A lone phenylalanine sits amid leucines, alanines and scattered charges on the largely helical site studied here. The target is thymidylate kinase from Actinomycetes, possibly a single domain of it, and the binder is a 69-residue miniprotein. All structures and binding outcomes are computed from modelled complexes, and none is measured.

Target sequence: MALLGIDGGGKSSVAAALREGLEHAGHEVVDASTDVMFERAALGEGHPWESLHHIAEEGWRLYLRQPPAQSAVFTSGLLELTAYCVIRADVVEPALERGAVVLTDSFCLKNVVRTLRQAQFMEGCLREAVDQALRGVRTALSSPVLQPDVGLLLDADPALALRWRRAQRGGLEPGADLSVAGRPGDEAFVELQSALATELREAAGHWGWHVLSVDGRPLAETVSAALSHVREHPGLRGPR

Starting binder: MWSELWPIILQMAPQAFQYINQLLKKNDDDDEDDDEEALEILKKILKKIKKKVPEEDKEEYDKRVKKML

Here is the predicted structure of the unmutated complex.
């Protein structure tokens, strides 16, 4: 199953709660999120995509330069899709074959849209090329081989996400605002996350994913709704 | 599974090559070294993915990649 949502919208807390609830119900849970896979490969744990890891490190190094070249932003997008395909084939498929539940954060789309939309705020941007790439990624992720059995969108208000982040952290993670384009700070965070939220809503609507509104209610209510939806799915009603 | 996945990866790759080549053609490309490095990363990705392509598909894969270059 895949969990999608903007930065700061509670996705990590919901994912942790889903993992715990599924494990408590007797499922083996595999976290196949790209960030988890990067960390495991960096530790040299013999991970299936370890050979791609070094190319990924080269790509991220270019992306994290200040300022990055626009080409590095574009290359990061293709690298994200490629990593997701490798993870789908080499991590997700074996886990599903043994009867595990696979959880993936971001479904590739969040990171790619965030990265490519940052390019549109950079001077000299080739806007049509960015739009074309985003359409291509959306088409690729619509393929049945990449679509999850259960898709969830956490539809959070960017202003609420900002307030939660400021209450719990002193700073923003790289790429969550427009610092890559020379525009750091809260206004840039809200601008970028609003554009991202629009893209994610449209994609989730197209795919028929379940949408959970994050509208100022306690996060525990969102967690309960997510667990309830997941447990109704035939493949996730745990045999105990 | 890889028979379905390699065409998906190649669906996006032509736009990335075209975009970087447009940047490299600018007279005042201040980021020329990074743009060339980004292009080399794309080539490395396609080389790594070829190893995962089923043998019966490798000829078509090579044909599609050659058109990009």
């Amino acid at each position: 199953m895949a969990l999608l949502g903007i930065d700061g919208g509670g996705k990590s807390s919901v994912a942790a709660a889903l993992r715990e609830g599924l494990e408590h119900a007797g499922h083996e849970v595999v976290d196949a999120s790209t960030d988890v896979m990067f960390e495991r490969a960096a530790l040299g744990e013999g991970h299936p995509w370890e050979s791609l890891h070094h190319i990924a490190e080269e790509g991220w190094r270019l992306y994290l330069r200040q300022p990055p070249a626009q080409s590095a932003v574009f290359t990061s997008g293709l690298l994200e899709l490629t990593a997701y395909c490798v993870i789908r084939a080499d991590v997700v498929e074996p886990a599903l074959e043994r009867g595990a539940v696979v959880l993936t954060d971001s479904f590739c789309l969040k990171n790619v849209v965030r990265t490519l939309r940052q390019a549109q705020f950079m001077e000299g941007c080739l806007r049509e090329a960015v739009d074309q790439a985003l359409r291509g990624v959306r088409t690729a992720l619509s393929s049945p081989v990449l679509q999850p059995d259960v898709g969830l969108l956490l539809d959070a208000d960017p202003a609420l996400a900002l307030r939660w982040r400021r209450a719990q952290r002193g700073g923003l993670e790289p790429g969550a605002d427009l610092s890559v384009a020379g525009r750091p700070g809260d206004e840039a965070f809200v601008e970028l996350q609003s554009a991202l939220a629009t893209e994610l809503r449209e994609a989730a609507g197209h795919w028929g994913w379940h949408v959970l509104s994050v509208d100022g209610r306690p996060l525990a209510e969102t967690v309960s709704a997510a667990l309830s939806h997941v447990r109704e799915h035939p493949g996730l009603r745990g045999p105990r | 599974m890889w028979s379905e996945l390699w065409p998906i990866i190649l669906q996006m790759a032509p736009q990335a090559f075209q975009y970087i080549n447009q940047l490299l053609k600018k007279n005042d490309d201040d980021d020329e070294d990074d743009d060339e490095e980004a292009l080399e990363i794309l080539k490395k990705i396609l080389k790594k993915i070829k190893k995962k392509v089923p043998e019966e598909d490798k000829e078509e894969y090579d044909k599609r990649v050659k058109k990009m270059l």

Binder helix 1 runs from target A89 past that phenylalanine, F74, to L126, while helix 2 follows target S71, T75 and I55. Every edit is to the binder and is made on the baseline, the best design so far.

## Mutant 1

The edits are L5->F, Q15->K and A38->G. Binder L5 rests against target C85, A89, V145 and L146, Q15 grazes F74 and Q132, and A38 meets S71. With these edits, the predicted affinity falls, so the baseline stands.

F5 extends to target R88 and E93, while binder M1 loses R88 and V145. K15 only brushes Q132 and G136, and G38 loses S71. The ring may crowd M1, and glycine may weaken helix 2, but these effects cannot be separated.

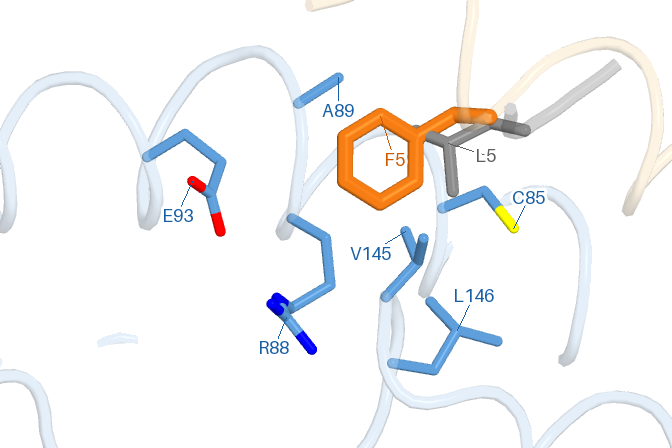
L5->F near target C85, R88, A89 and V145, with the old side chain gray, the new one orange and target residues blue. These views use one predicted model apiece and draw its polar contacts as dashes; a bond that most other predictions lack is treated as absent in the text.

## Mutant 2

Q11->I replaces a helix 1 residue with no lasting target contact. The result is likely on par with the baseline and is not kept. I11 reaches target G136 and A140, but this added nonpolar contact brings no evident gain.

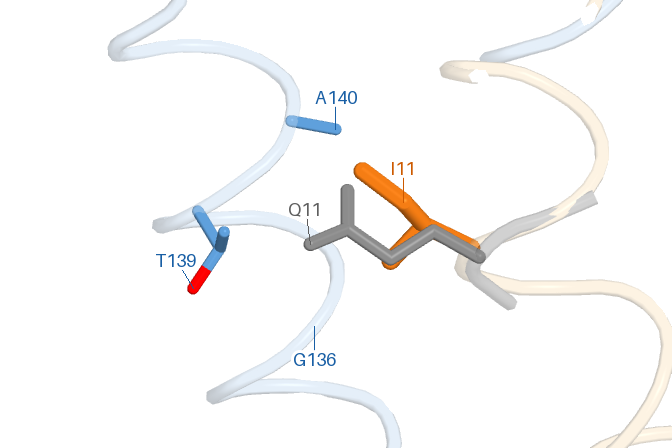
Q11->I beside target G136, T139 and A140.

## Mutant 3

This mutant combines Q15->E, Y19->F and I45->F. Binder Q15 skims target F74 and Q132. Y19 hydrogen-bonds to Q70 and lies against F74, L126 and A129, while I45 touches I55, L79 and T82. The binder bearing these edits is predicted to engage the target less tightly, and it is set aside.

E15 gains a hydrogen bond to target Q132, and F45 adds L52. F19 keeps its neighbours but lacks the hydroxyl that bonded to Q70. That loss, or the bulk of F45, may outweigh the gains.

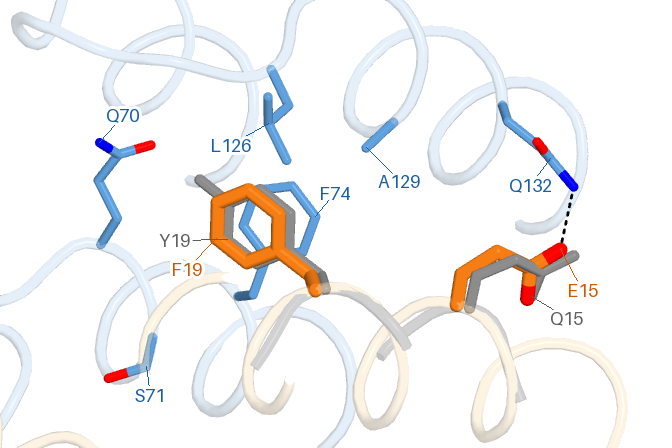
Y19->F and Q15->E among target Q70, F74, L126 and Q132.

## Mutant 4

A38->V enlarges a helix 2 residue that touches target S71. The binding outlook is likely positive, and this mutant becomes the baseline.

V38 keeps S71 and adds A72 and T75, although binder L42 loses T75. The branched side chain probably fills space beside these small target residues that alanine leaves open.

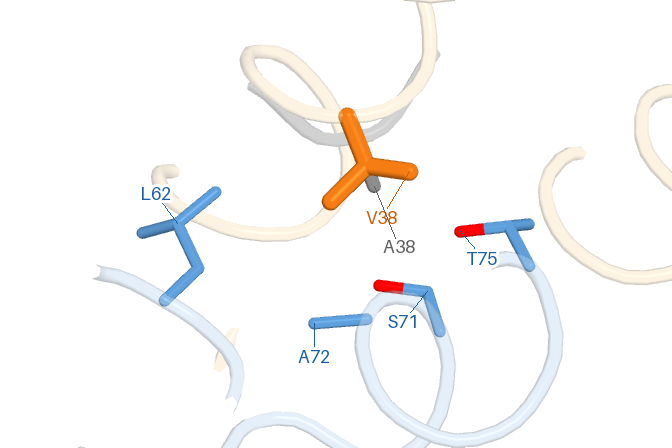
A38->V facing target S71, A72 and T75.

## Mutant 5

E4->Q, Q15->Y and I20->T all fall in helix 1. Binder E4 touches target V145, Q15 now contacts Q132 and bonds to the A133 backbone, and I20 grazes S71 and T75. The predicted effect on binding is an improvement, and all three edits carry forward.

Y15 gives up the hydrogen bond but spans target F74, Q132 and A133. T20 settles against S71, and Q4 retains V145. Aromatic contact with F74 is a plausible contributor, though no edit is isolated.

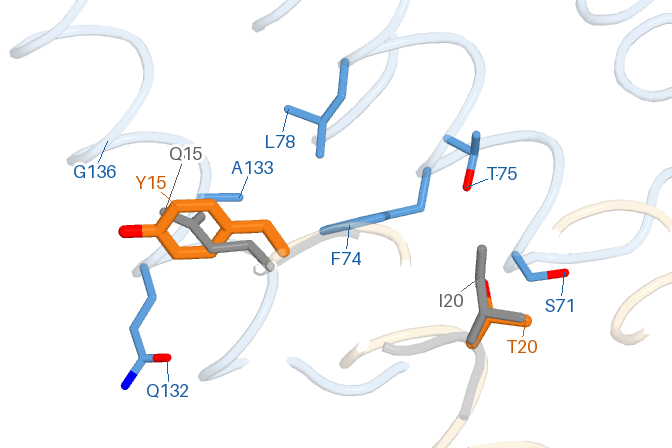
Q15->Y and I20->T with target S71, F74, Q132 and A133.

## Mutant 6

The edits are Y15->F, L23->D and I45->L. Binder Y15 lies against target F74, Q132 and A133, L23 against Q70, S71 and L126, and I45 against L79. With this set, modelled affinity drops, and the baseline is retained.

F15 loses F74, and D23 leaves L126 and only skims Q70 and S71. L45 adds L78 and T82. A carboxylate replacing leucine beside L126 could be costly, as could the lost aromatic contact.

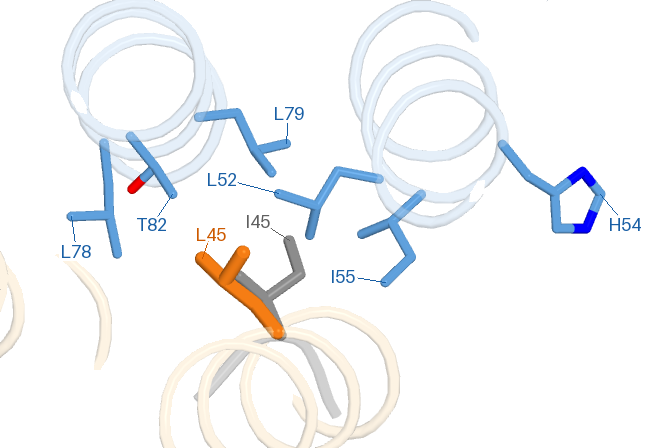
I45->L among target I55, L78, L79 and T82.

## Mutant 7

M1->L alters the binder's first residue, which touches target R88, A89, E93 and V145. This is likely a poorer binder than the baseline and is dropped.

L1 keeps R88, A89 and E93 but misses V145. Methionine's long, flexible chain may span this patch more easily. Binder D31 and I41 also lose distant contacts, with no obvious link to the edit.

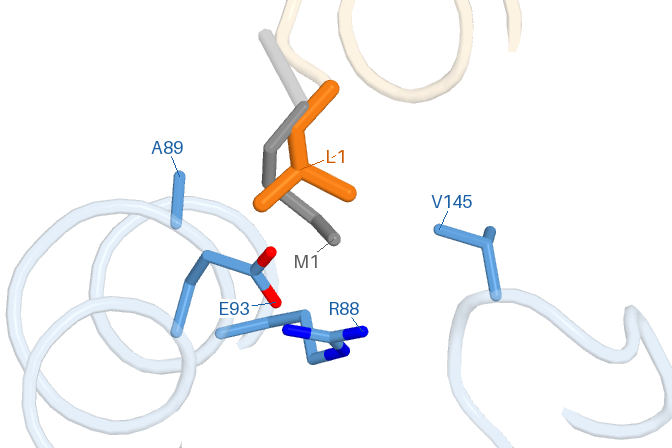
M1->L beside target R88, A89, E93 and V145.

## Mutant 8

I45->V shortens a side chain that meets target L79. The binder bearing it is expected to engage the target about as tightly as the baseline, which stays. V45 still reaches L79, suggesting that isoleucine's extra carbon adds little.

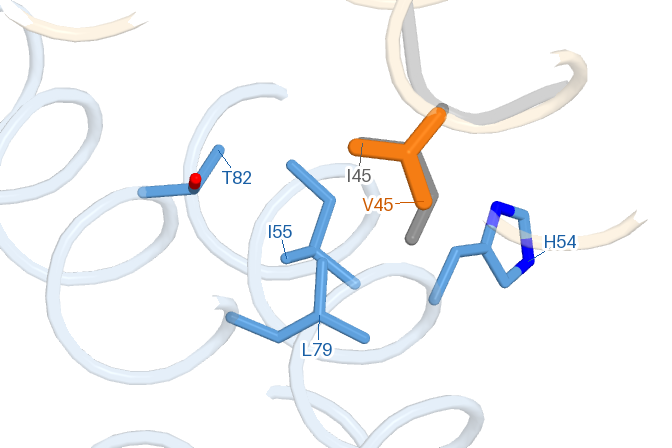
I45->V near target I55, L79 and T82.

## Mutant 9

This mutant carries K26->R, D31->N and K48->I. In the binder's loop, K26 brushes target G124 and L126, and D31 touches A69. In helix 2, K48 meets H54. The outlook for binding is likely favorable, and all three edits enter the baseline.

R26 hydrogen-bonds to the G124 backbone, N31 keeps A69, and I48 contacts S51 as well as H54. Arginine's reach to a backbone carbonyl and isoleucine's nonpolar surface could both help, but their shares are unknown.

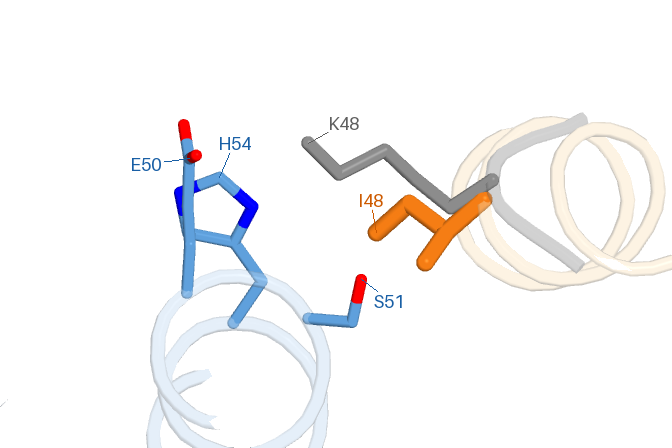
K48->I next to target E50, S51 and H54.

## Mutant 10

The edits are D34->T, I41->V and K63->R. Binder D34 forms a salt bridge with target R65 and touches A69, I41 meets E58 and L62, and K63 in helix 3 has no stable contact. The computed effect on binding is neutral, so none is kept.

T34 hydrogen-bonds to R65 and retains A69, perhaps compensating for the salt bridge. V41 keeps only E58, and R63 finds no steady partner.

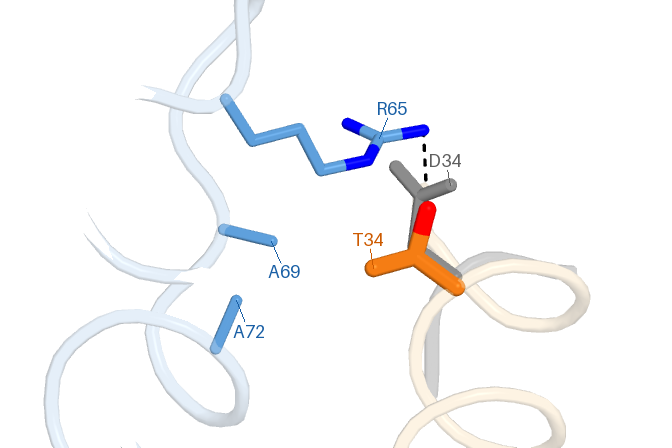
D34->T with target R65, A69 and A72.

## Mutant 11

M1->G, A16->L and E37->D are made together. Binder M1 covers target R88, A89, E93 and V145, A16 touches T75, and E37 pairs with R65. With these changes, predicted affinity declines, leaving the baseline in place.

G1 offers only a backbone hydrogen bond to E93. L16 adds F74 and L78, but binder Y15 loses F74. D37 preserves the salt bridge. Removing methionine is a likely cost, consistent with mutant 7, and L16 may also displace Y15.

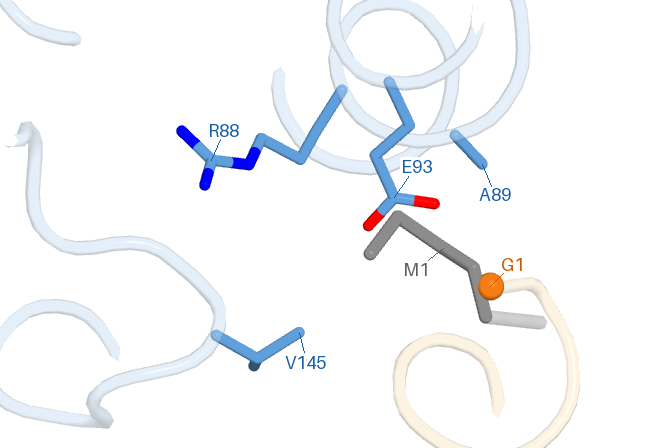
M1->G near target R88, A89, E93 and V145.

## Mutant 12

W6->T replaces a helix 1 tryptophan with no persistent target contact. The binder is likely comparable to the baseline, and the edit is not adopted. T6 also stays clear of the target, which probably explains the tolerance, although binder I9 loses target T82.

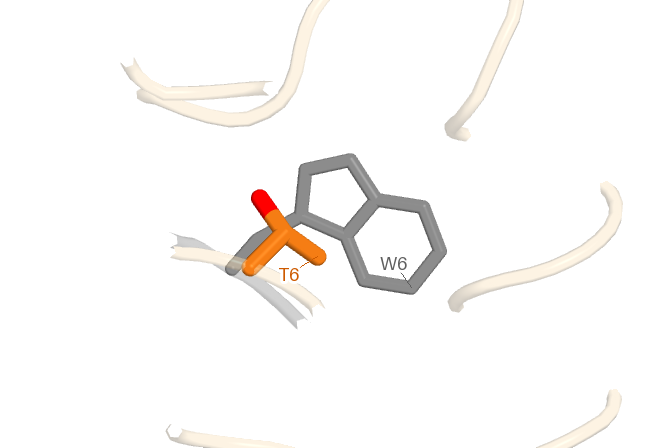
W6->T, with no target residue close enough to be drawn.

## Mutant 13

I41->V, now alone, trims a side chain touching target E58 and L62. This binder is predicted to hold the target about as tightly as the baseline, which is unchanged. V41 retains both contacts here. Together with mutant 10, this suggests that either branched residue suffices.

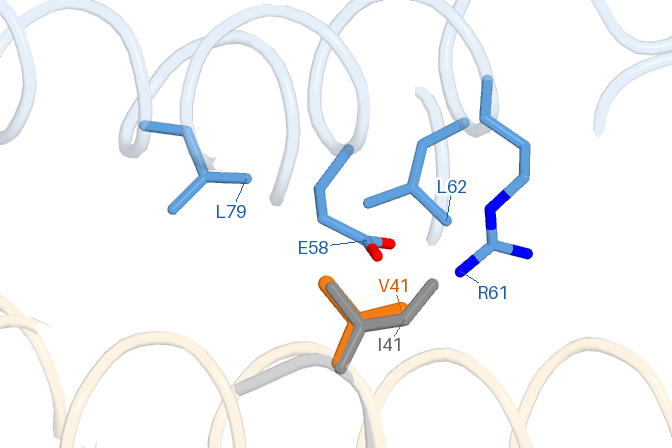
I41->V beside target E58, R61 and L62.

## Mutant 14

The edits are Q4->L, L5->A and I45->L. Binder Q4 touches target V145, L5 sits among C85, A89, V145 and L146, and I45 now meets I55, E58 and L79. The binding outlook is likely negative, and the edits are discarded.

L4 keeps V145, and L45 loses E58. A5 only grazes C85 and A89, and binder W2 loses C85. Alanine probably leaves this nonpolar patch underfilled, although L45, also present in mutant 6, may contribute.

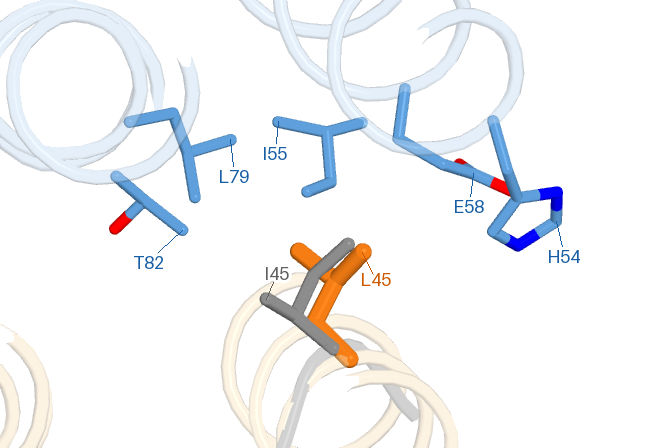
I45->L among target I55, E58, L79 and T82.

## Mutant 15

This mutant combines M1->W, Q4->M and D34->M. Binder M1 spans target R88, A89, E93 and V145, Q4 touches V145, and D34 pairs with R65 beside A69. The predicted effect is a reduction in binding, and the baseline remains.

W1 misses R88 and V145, while M4 keeps V145. M34 touches R65, A69 and A72 but cannot form a salt bridge, and binder E37 loses its own. A poorer fit at position 1 and an unpaired target R65 are both plausible costs.

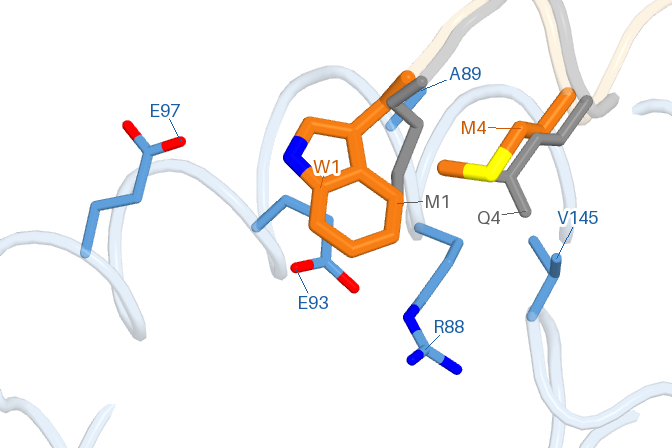
M1->W and Q4->M near target R88, A89, E93 and V145.

## Final design

The best design is mutant 9, carrying E4->Q, Q15->Y, I20->T, K26->R, D31->N, A38->V and K48->I. It is predicted to bind far better than the start, and its interface is modelled with confidence.

Final binder: MWSQLWPIILQMAPYAFQYTNQLLKRNDDDNEDDDEEVLEILKKILKIIKKKVPEEDKEEYDKRVKKML

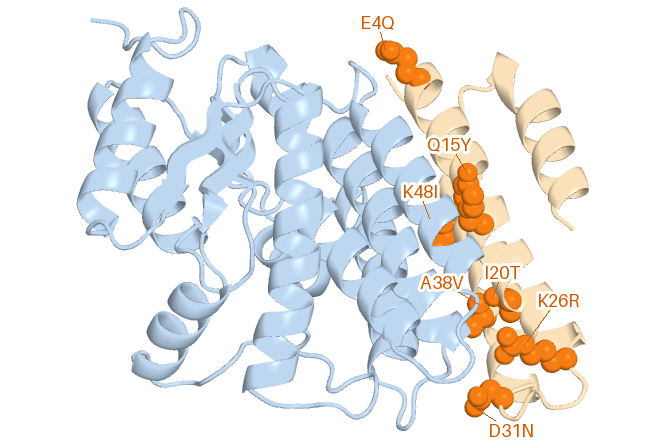
The whole final complex, with the target pale blue, the binder pale orange and side chains that differ from the start as orange spheres.

## What the target wants

The predictions favor nonpolar side chains of matched size along both binder helices. The clearest evidence comes from single edits: valine over alanine at 38, against target S71, A72 and T75, and methionine over leucine at 1, reaching V145. Positions 41 and 45 accept isoleucine or valine, while the edits at 6 and 11 make little difference.

Combined edits give more tentative support to binder L5 by target C85 and L146, Y15 by F74, Y19 bonded to Q70, L23 by L126, R26 at the G124 backbone and I48 by H54. Target R65 appears to want a polar partner, with aspartate or threonine serving at 34. Binder W2, I8, I9, M12, D35 and K52 also carry the modelled interface but are untested.

The predictions argue against replacing M1. Less firmly, they disfavor alanine or phenylalanine at 5, aspartate at 23, glycine at 38, leucine or phenylalanine at 45, and loss of the tyrosine hydroxyls or of both salt bridges to target R65.